The target is 2-isopropylmalate synthase from Nocardiaceae, an enzyme of leucine biosynthesis, possibly represented here by a single domain. The site centres on one of its strands, together with nearby helices and loops.

Target sequence: MNSLASTYATDPFHARFGCALPRTMRDEISGQHMSWAAFVDRFSPTTGPLRLGSWSGTGATGGKMSFDATFGIGDTIVACAATTYGPIEALTSMLHDAGFRIEILSFHQQRIGDETATFVLAEHDGRREWSMSIEPDTTLSSIRAIVAGANLLHR

Starting minibinder, 83 residues: NLVDKLEEFMEDYNIIVGPPSRGIRMVIDKEDFKKAYGLSEKDLKELEKVFKENEDKFKEIAKEQVKEIFPDVDTENLKVELE

Computed backbone of the complex, before any changes:
Amino acid sequence: MNSLASTYATDPFHARFGCALPRTMRDEISGQHMSWAAFVDRFSPTTGPLRLGSWSGTGATGGKMSFDATFGIGDTIVACAATTYGPIEALTSMLHDAGFRIEILSFHQQRIGDETATFVLAEHDGRREWSMSIEPDTTLSSIRAIVAGANLLHR
Amino acid sequence: NLVDKLEEFMEDYNIIVGPPSRGIRMVIDKEDFKKAYGLSEKDLKELEKVFKENEDKFKEIAKEQVKEIFPDVDTENLKVELE
């Protein structure tokens, strides 16, 4: 195989779904041999200081919603609540209050069959990390991608 | 037609750039759109013209998508870019 062919090598996400990654995310893994499992471990870790437990939202007066969540933080379970207009603002507020401040710099979401893939570029203390999640539920896809980002930035 | 196809594409693909606190913009990736619909380079050149001619329509679609994801963000000055 010549060097020009390796320049166009398919990343694990494209190999699996025929869809594109965010360009700078793809650039991070360019030229690497990476299995699907390794790709998931890198961008959607299930380990770290923070683990999502439950998540729920209910409507409230004035168009705001009441969100409740539980998180595993170390050996403890923390209950969080927020009243706001949507789940992403609720989640980032809960994370901030729990000591996992992040800022979302880029948010990519695409439908893949019956699932939604979410890719988040987030920042904390001058570090930036891409994270991702793929879920049938679009809200859960967003929430898990952001939790993965928080773990990458705070571990 | 390209207008209908781009509208359909924007329902399934959302790229939102920038922290909400500093303003956001929506990006439509030309290569992703080309690949999704099997378009030629000639079609992509035509897409740039079509996008400019229908900019108000695509801004309204983008505002709806952004409000679904970030409902508290002010979209009055939302920028939509074809990249």
């Amino acid at each position: 195989m010549n060097s020009l062919a390796s320049t166009y090598a398919t990343d694990p996400f494209h190999a699996r779904f025929g869809c594109a990654l965010p360009r700078t995310m793809r650039d991070e893994i360019s030229g690497q041999h990476m299995s699907w499992a390794a790709f998931v471990d890198r961008f959607s870790p299930t380990t770290g200081p923070l683990r999502l437990g439950s998540w729920s939202g209910t409507g409230a007066t004035g168009g705001k919603m009441s969100f409740d969540a539980t998180f595993g933080i170390g050996d403890t379970i923390v209950a969080c609540a927020a009243t706001t207009y949507g789940p992403i603002e609720a989640l980032t507020s809960m994370l901030h209050d729990a000591g996992f401040r992040i800022e979302i710099l880029s948010f990519h979401q695409q439908r893949i069959g019956d699932e939604t893939a979410t890719f988040v570029l987030a920042e904390h203390d001058g570090r930036r990390e891409w994270s991702m999640s793929i879920e049938p539920d679009t809200t859960l896809s967003s929430i898990r991608a952001i939790v993965a980002g928080a773990n990458l930035l705070h571990r | 037609n390209l207008v209908d196809k781009l509208e359909e594409f924007m329902e399934d693909y959302n790229i939102i750039v920038g922290p909400p606190s500093r303003g956001i913009r929506m990006v439509i990736d030309k290569e992703d759109f080309k690949k999704a619909y099997g378009l030629s380079e000639k079609d992509l050149k035509e897409l740039e013209k079509v996008f400019k001619e229908n900019e108000d329509k695509f801004k309204e679609i983008a505002k709806e998508q952004v409000k679904e994801i970030f409902p508290d963000v002010d979209t009055e000055n939302l920028k939509v870019e074809l990249e």

All structures and outcomes here are computed, not measured. At the start, the binder's first strand and the following loop form backbone hydrogen bonds with target Leu105, Phe107, Gln109 and Arg111. Each candidate edits the binder, starting from the best design so far, and is compared with that design.

What happens on changing lysine 35 to histidine, in the second helix?

Prediction: The candidate scores far above the starting design, and the edit is kept. Like lysine, histidine hydrogen-bonds to target His14, but it also rests against target Tyr8, which gains a hydrogen bond from binder Asp32. The compact ring probably suits these aromatic neighbours better than a flexible, charged chain.

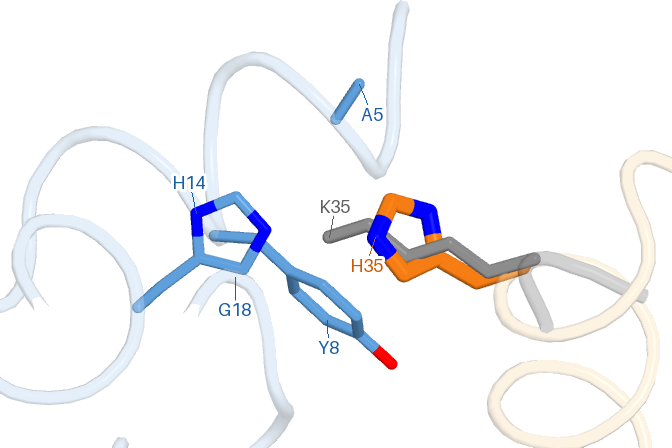
Lysine 35 to histidine near target Tyr8 and His14, with the old side chain gray, the new one orange and target residues blue. Each close-up shows one of several predicted models, with close polar atoms joined by dashes; the text goes by what most predictions agree on, which may be fewer bonds.

How does tyrosine 13 to histidine fare in the first strand?

Prediction: It scores below the best design so far and is dropped. Both rings lie against target Gln110, though the smaller one may cover it less well.

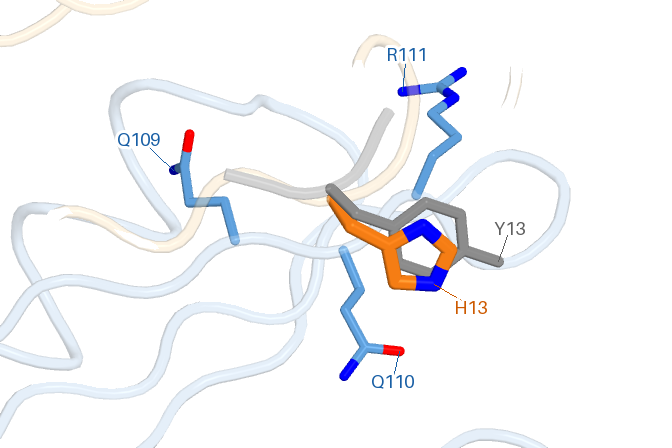
Tyrosine 13 to histidine, with target Gln109, Gln110 and Arg111.

What about combining serine 21 to arginine in a loop, aspartate 29 to glutamate in the second strand, and aspartate 32 to leucine in the second helix?

Prediction: This set scores far below the best design so far and is discarded. Ser21's hydrogen bond to target Glu103, Asp29's salt bridge with target Arg23 and Asp32's hydrogen bond to target Tyr8 all disappear. New contacts, from leucine to target Ala20 and from binder His35 to target Gly18, apparently cannot compensate. No single edit can be blamed.

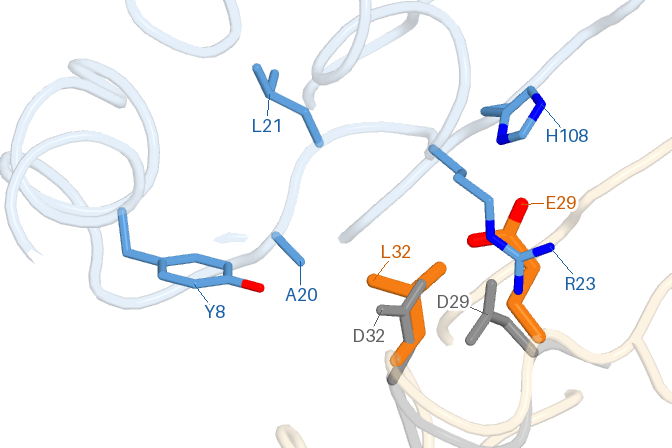
Aspartate 32 to leucine and aspartate 29 to glutamate, near target Tyr8, Ala20, Arg23 and His108.

What does isoleucine 15 to aspartate do in the first strand?

Prediction: The candidate scores below the best design so far, so isoleucine stays. It sits against target His108, which aspartate hardly reaches. A short, charged group is probably a poor substitute for that nonpolar surface.

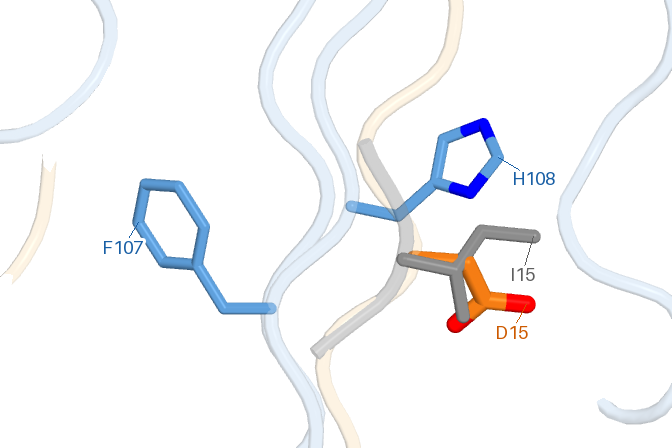
Isoleucine 15 to aspartate, beside target Phe107 and His108.

What follows from aspartate 12 to asparagine in the first helix, tyrosine 13 to histidine, and aspartate 72 to serine in a loop?

Prediction: Together they score above the best design so far, and all three carry forward. Positions 12 and 13 keep their contacts with target Arg111 and Gln110. Where Asp72 puts a negative charge beside target Glu89, serine offers a hydrogen bond. Relieving that repulsion is a plausible explanation, but the serine edit is not tested alone.

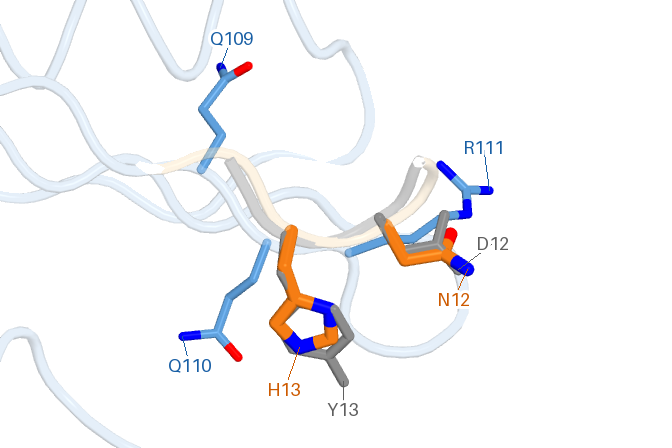
Aspartate 12 to asparagine and tyrosine 13 to histidine, with target Gln109, Gln110 and Arg111.

Where does asparagine 14 to valine, in the first strand, leave the design?

Prediction: It scores above the best design so far and replaces it. The backbone hydrogen bond to target Gln109 remains, and binder Ile16 gains one to target Ser106. Valine's branched side chain favors strand geometry, which may steady the pairing.

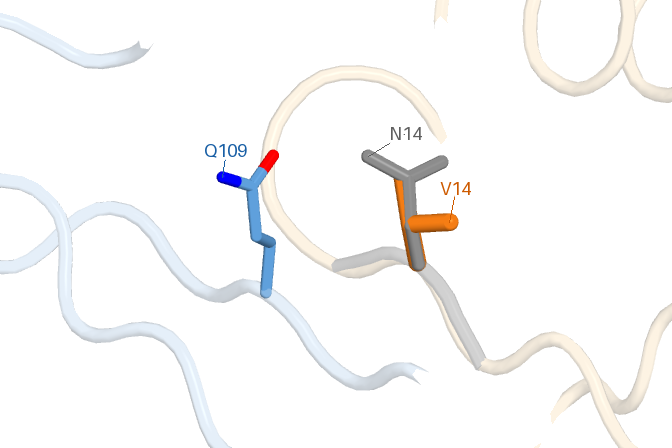
Asparagine 14 to valine, beside target Gln109.

What is the effect of glutamate 83 to tyrosine, in the third strand?

Prediction: The candidate scores about level with the best design so far and is not kept. Tyrosine leans on target Arg23, which glutamate only grazes, yet the added contact brings no evident benefit.

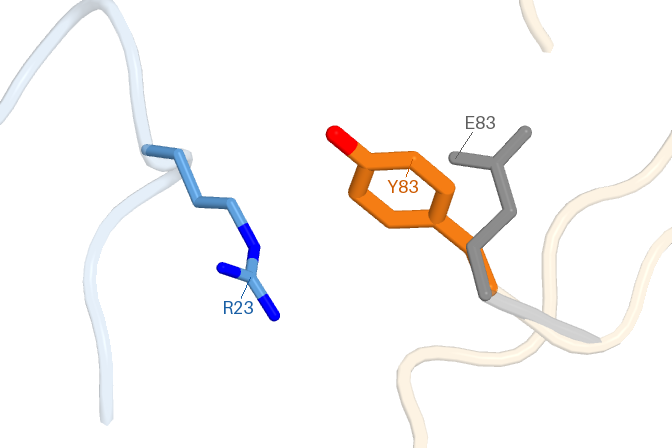
Glutamate 83 to tyrosine, beside target Arg23.

How about asparagine 12 to lysine, in the first helix?

Prediction: It scores about the same, and asparagine stays. Either residue lies against target Arg111 and bonds to it backbone to backbone, which may explain the tolerance. Binder His35 loses contact with target Tyr8 at no apparent cost.

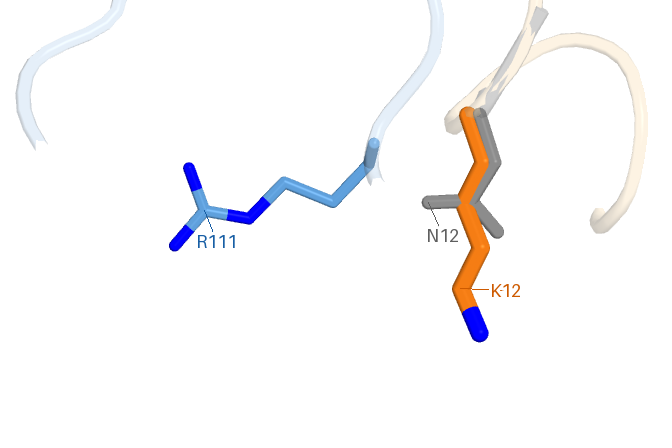
Asparagine 12 to lysine, beside target Arg111.

What does aspartate 32 to leucine do by itself?

Prediction: Leucine scores below the best design so far and is rejected. It trades the hydrogen bond to target Tyr8 for contact with target Ala20, while binder His35 also loses its contact with that tyrosine. The polar link seems worth more than the nonpolar one.

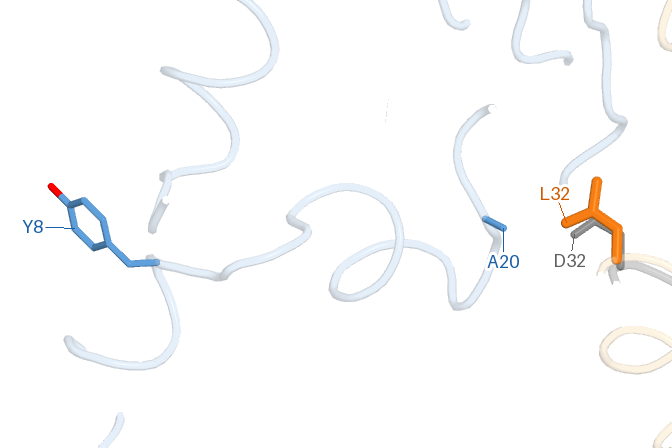
Aspartate 32 to leucine, with target Tyr8 and Ala20.

How does the first strand respond to histidine 13 to serine?

Prediction: The candidate scores roughly even with the best design so far, and histidine remains. Serine gives up most contact with target Gln110, but binder Val14 settles against target Gln109, perhaps offsetting the loss.

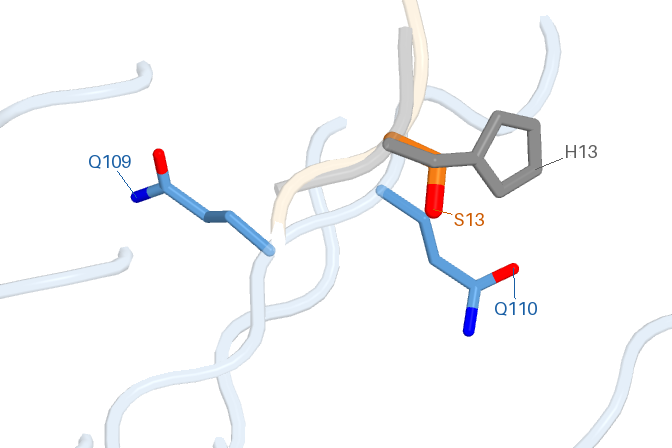
Histidine 13 to serine, with target Gln109 and Gln110.

What comes of aspartate 32 to phenylalanine, in the second helix?

Prediction: It scores below the best design so far, so aspartate is retained. Like leucine, the ring meets target Ala20 but cannot supply the hydrogen bond to target Tyr8, suggesting that bulk does not replace that bond.

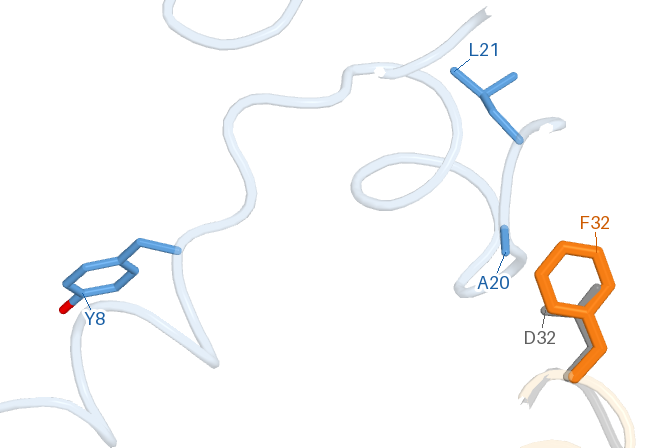
Aspartate 32 to phenylalanine, with target Tyr8, Ala20 and Leu21.

What if isoleucine 16 to arginine and valine 17 to glycine, in the first strand, accompany phenylalanine 70 to valine in a loop?

Prediction: The combination scores far below the best design so far and is dropped. Beforehand, Ile16 bonds through its backbone to target Ser106 and Phe107, and Phe70 nestles against target Ile104 and Phe107. Afterwards, the binder cannot be placed reliably. Glycine may loosen the strand and valine may shrink the hydrophobic contact, but the effects cannot be separated.

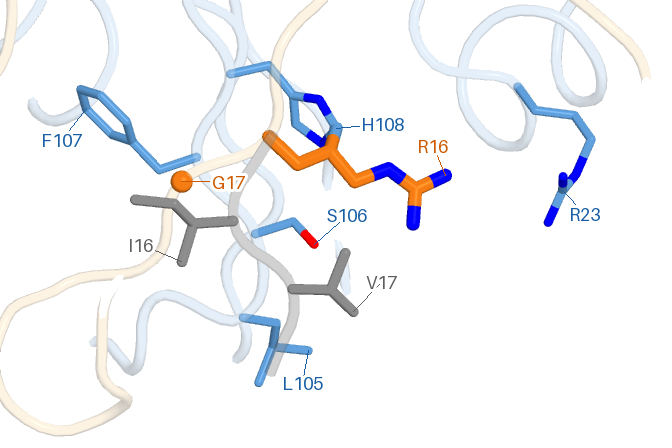
Isoleucine 16 to arginine and valine 17 to glycine, near target Leu105, Ser106 and Phe107.

How do valine 14 to asparagine, valine 17 to leucine and aspartate 32 to isoleucine fare together?

Prediction: They score far below the best design so far, and none is kept. Position 14 still bonds to target Gln109, and position 17 still only skims the target. Isoleucine meets target Ala20, but the binder's hydrogen bonds to target Tyr8 and Ser106 vanish. Earlier single edits at positions 14 and 32 suggest that two penalties add up.

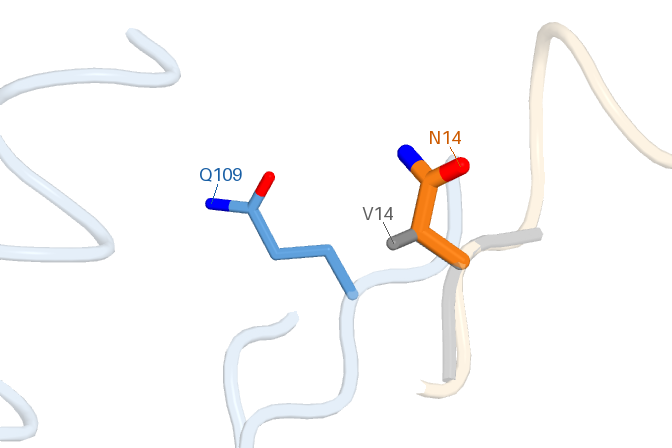
Valine 14 to asparagine, beside target Gln109.

What results from valine 14 to asparagine with two loop edits, serine 72 to aspartate and glutamate 76 to lysine?

Prediction: This candidate scores far below the best design so far and is set aside. Aspartate replaces the hydrogen bond to target Glu89 with a like-charge encounter, while asparagine keeps the backbone bond to target Gln109. Position 76 has no lasting target contact either way. Repulsion and a less stable strand may both contribute.

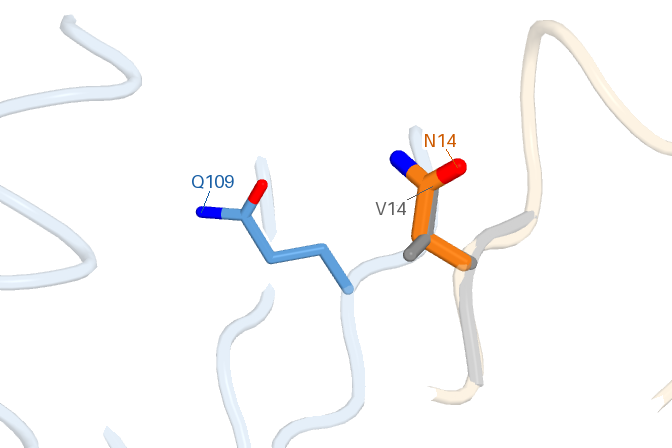
Valine 14 to asparagine, shown with target Gln109.

What happens with valine 14 to tyrosine, isoleucine 15 to glycine and isoleucine 16 to arginine, all in the first strand?

Prediction: The trio scores far below the best design so far and is discarded. The original residues engage target Ser106 through Gln109, whereas the edited binder has no dependable modelled placement. Disrupted strand pairing is plausible, though there are no new contacts to confirm it.

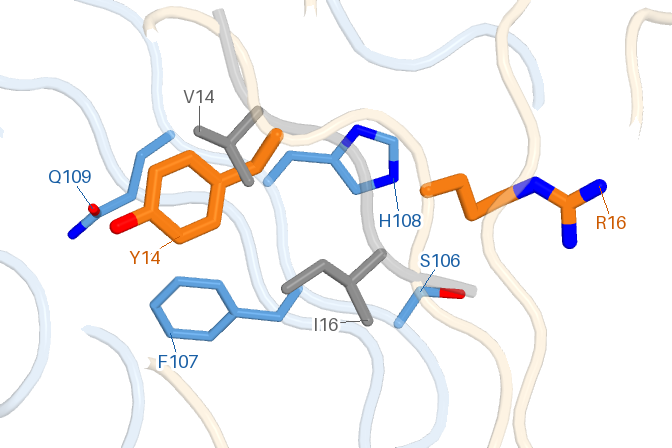
Isoleucine 16 to arginine and valine 14 to tyrosine, with target Ser106 through Gln109.

What about arginine 22 to asparagine in a loop, joined by aspartate 29 to glutamate and histidine 35 to phenylalanine?

Prediction: These edits score below the best design so far and are not adopted. Arg22's salt bridge with target Glu103 is lost, while glutamate preserves the one with target Arg23. Phenylalanine touches target His14 and Gly18 instead of Tyr8, and the hydrogen bonds to target Tyr8 and Ser106 disappear. Any of these losses could matter.

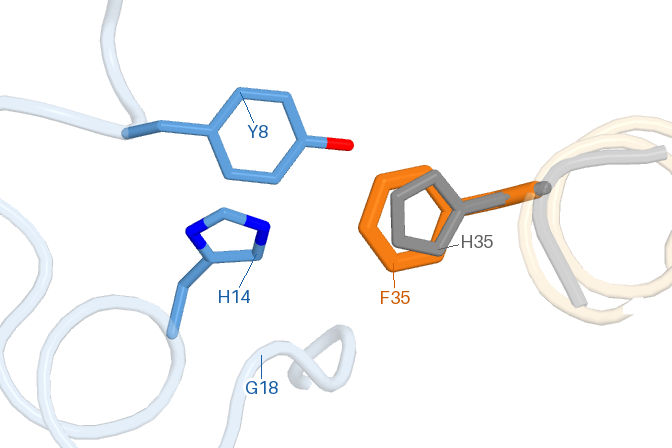
Histidine 35 to phenylalanine, with target Tyr8, His14 and Gly18.

The best design overall scores far above the start and has a confidently predicted interface. It carries aspartate 12 to asparagine, tyrosine 13 to histidine, asparagine 14 to valine, lysine 35 to histidine and aspartate 72 to serine.

Final sequence: NLVDKLEEFMENHVIIVGPPSRGIRMVIDKEDFKHAYGLSEKDLKELEKVFKENEDKFKEIAKEQVKEIFPSVDTENLKVELE

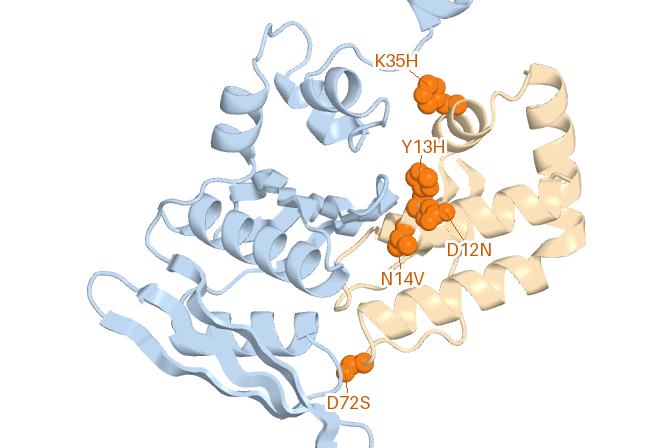
The final complex, with the target pale blue, the binder pale orange and side chains that differ from the start as orange spheres.

The predictions favor a binder whose residues 12 to 18 pair with the target backbone from Leu105 to Arg111, with a strand-forming valine at 14 and a nonpolar side chain at 15 against target His108. Binder Ile69 and Phe70 add hydrophobic cover for target Phe107, while positions 12, 13 and 83 tolerate some variation.

Around that core, they favor histidine at 35 and a hydrogen-bonding aspartate at 32, both near target Tyr8. Evidence from combined edits, which is less certain, supports a small, neutral, polar residue at 72, Ser21 and Arg22 facing target Glu103, and an acidic residue at 29 facing target Arg23. The predictions argue against hydrophobic replacements at 32, negative charge at 15 or beside target Glu89, and combinations that put glycine and arginine into the pairing strand.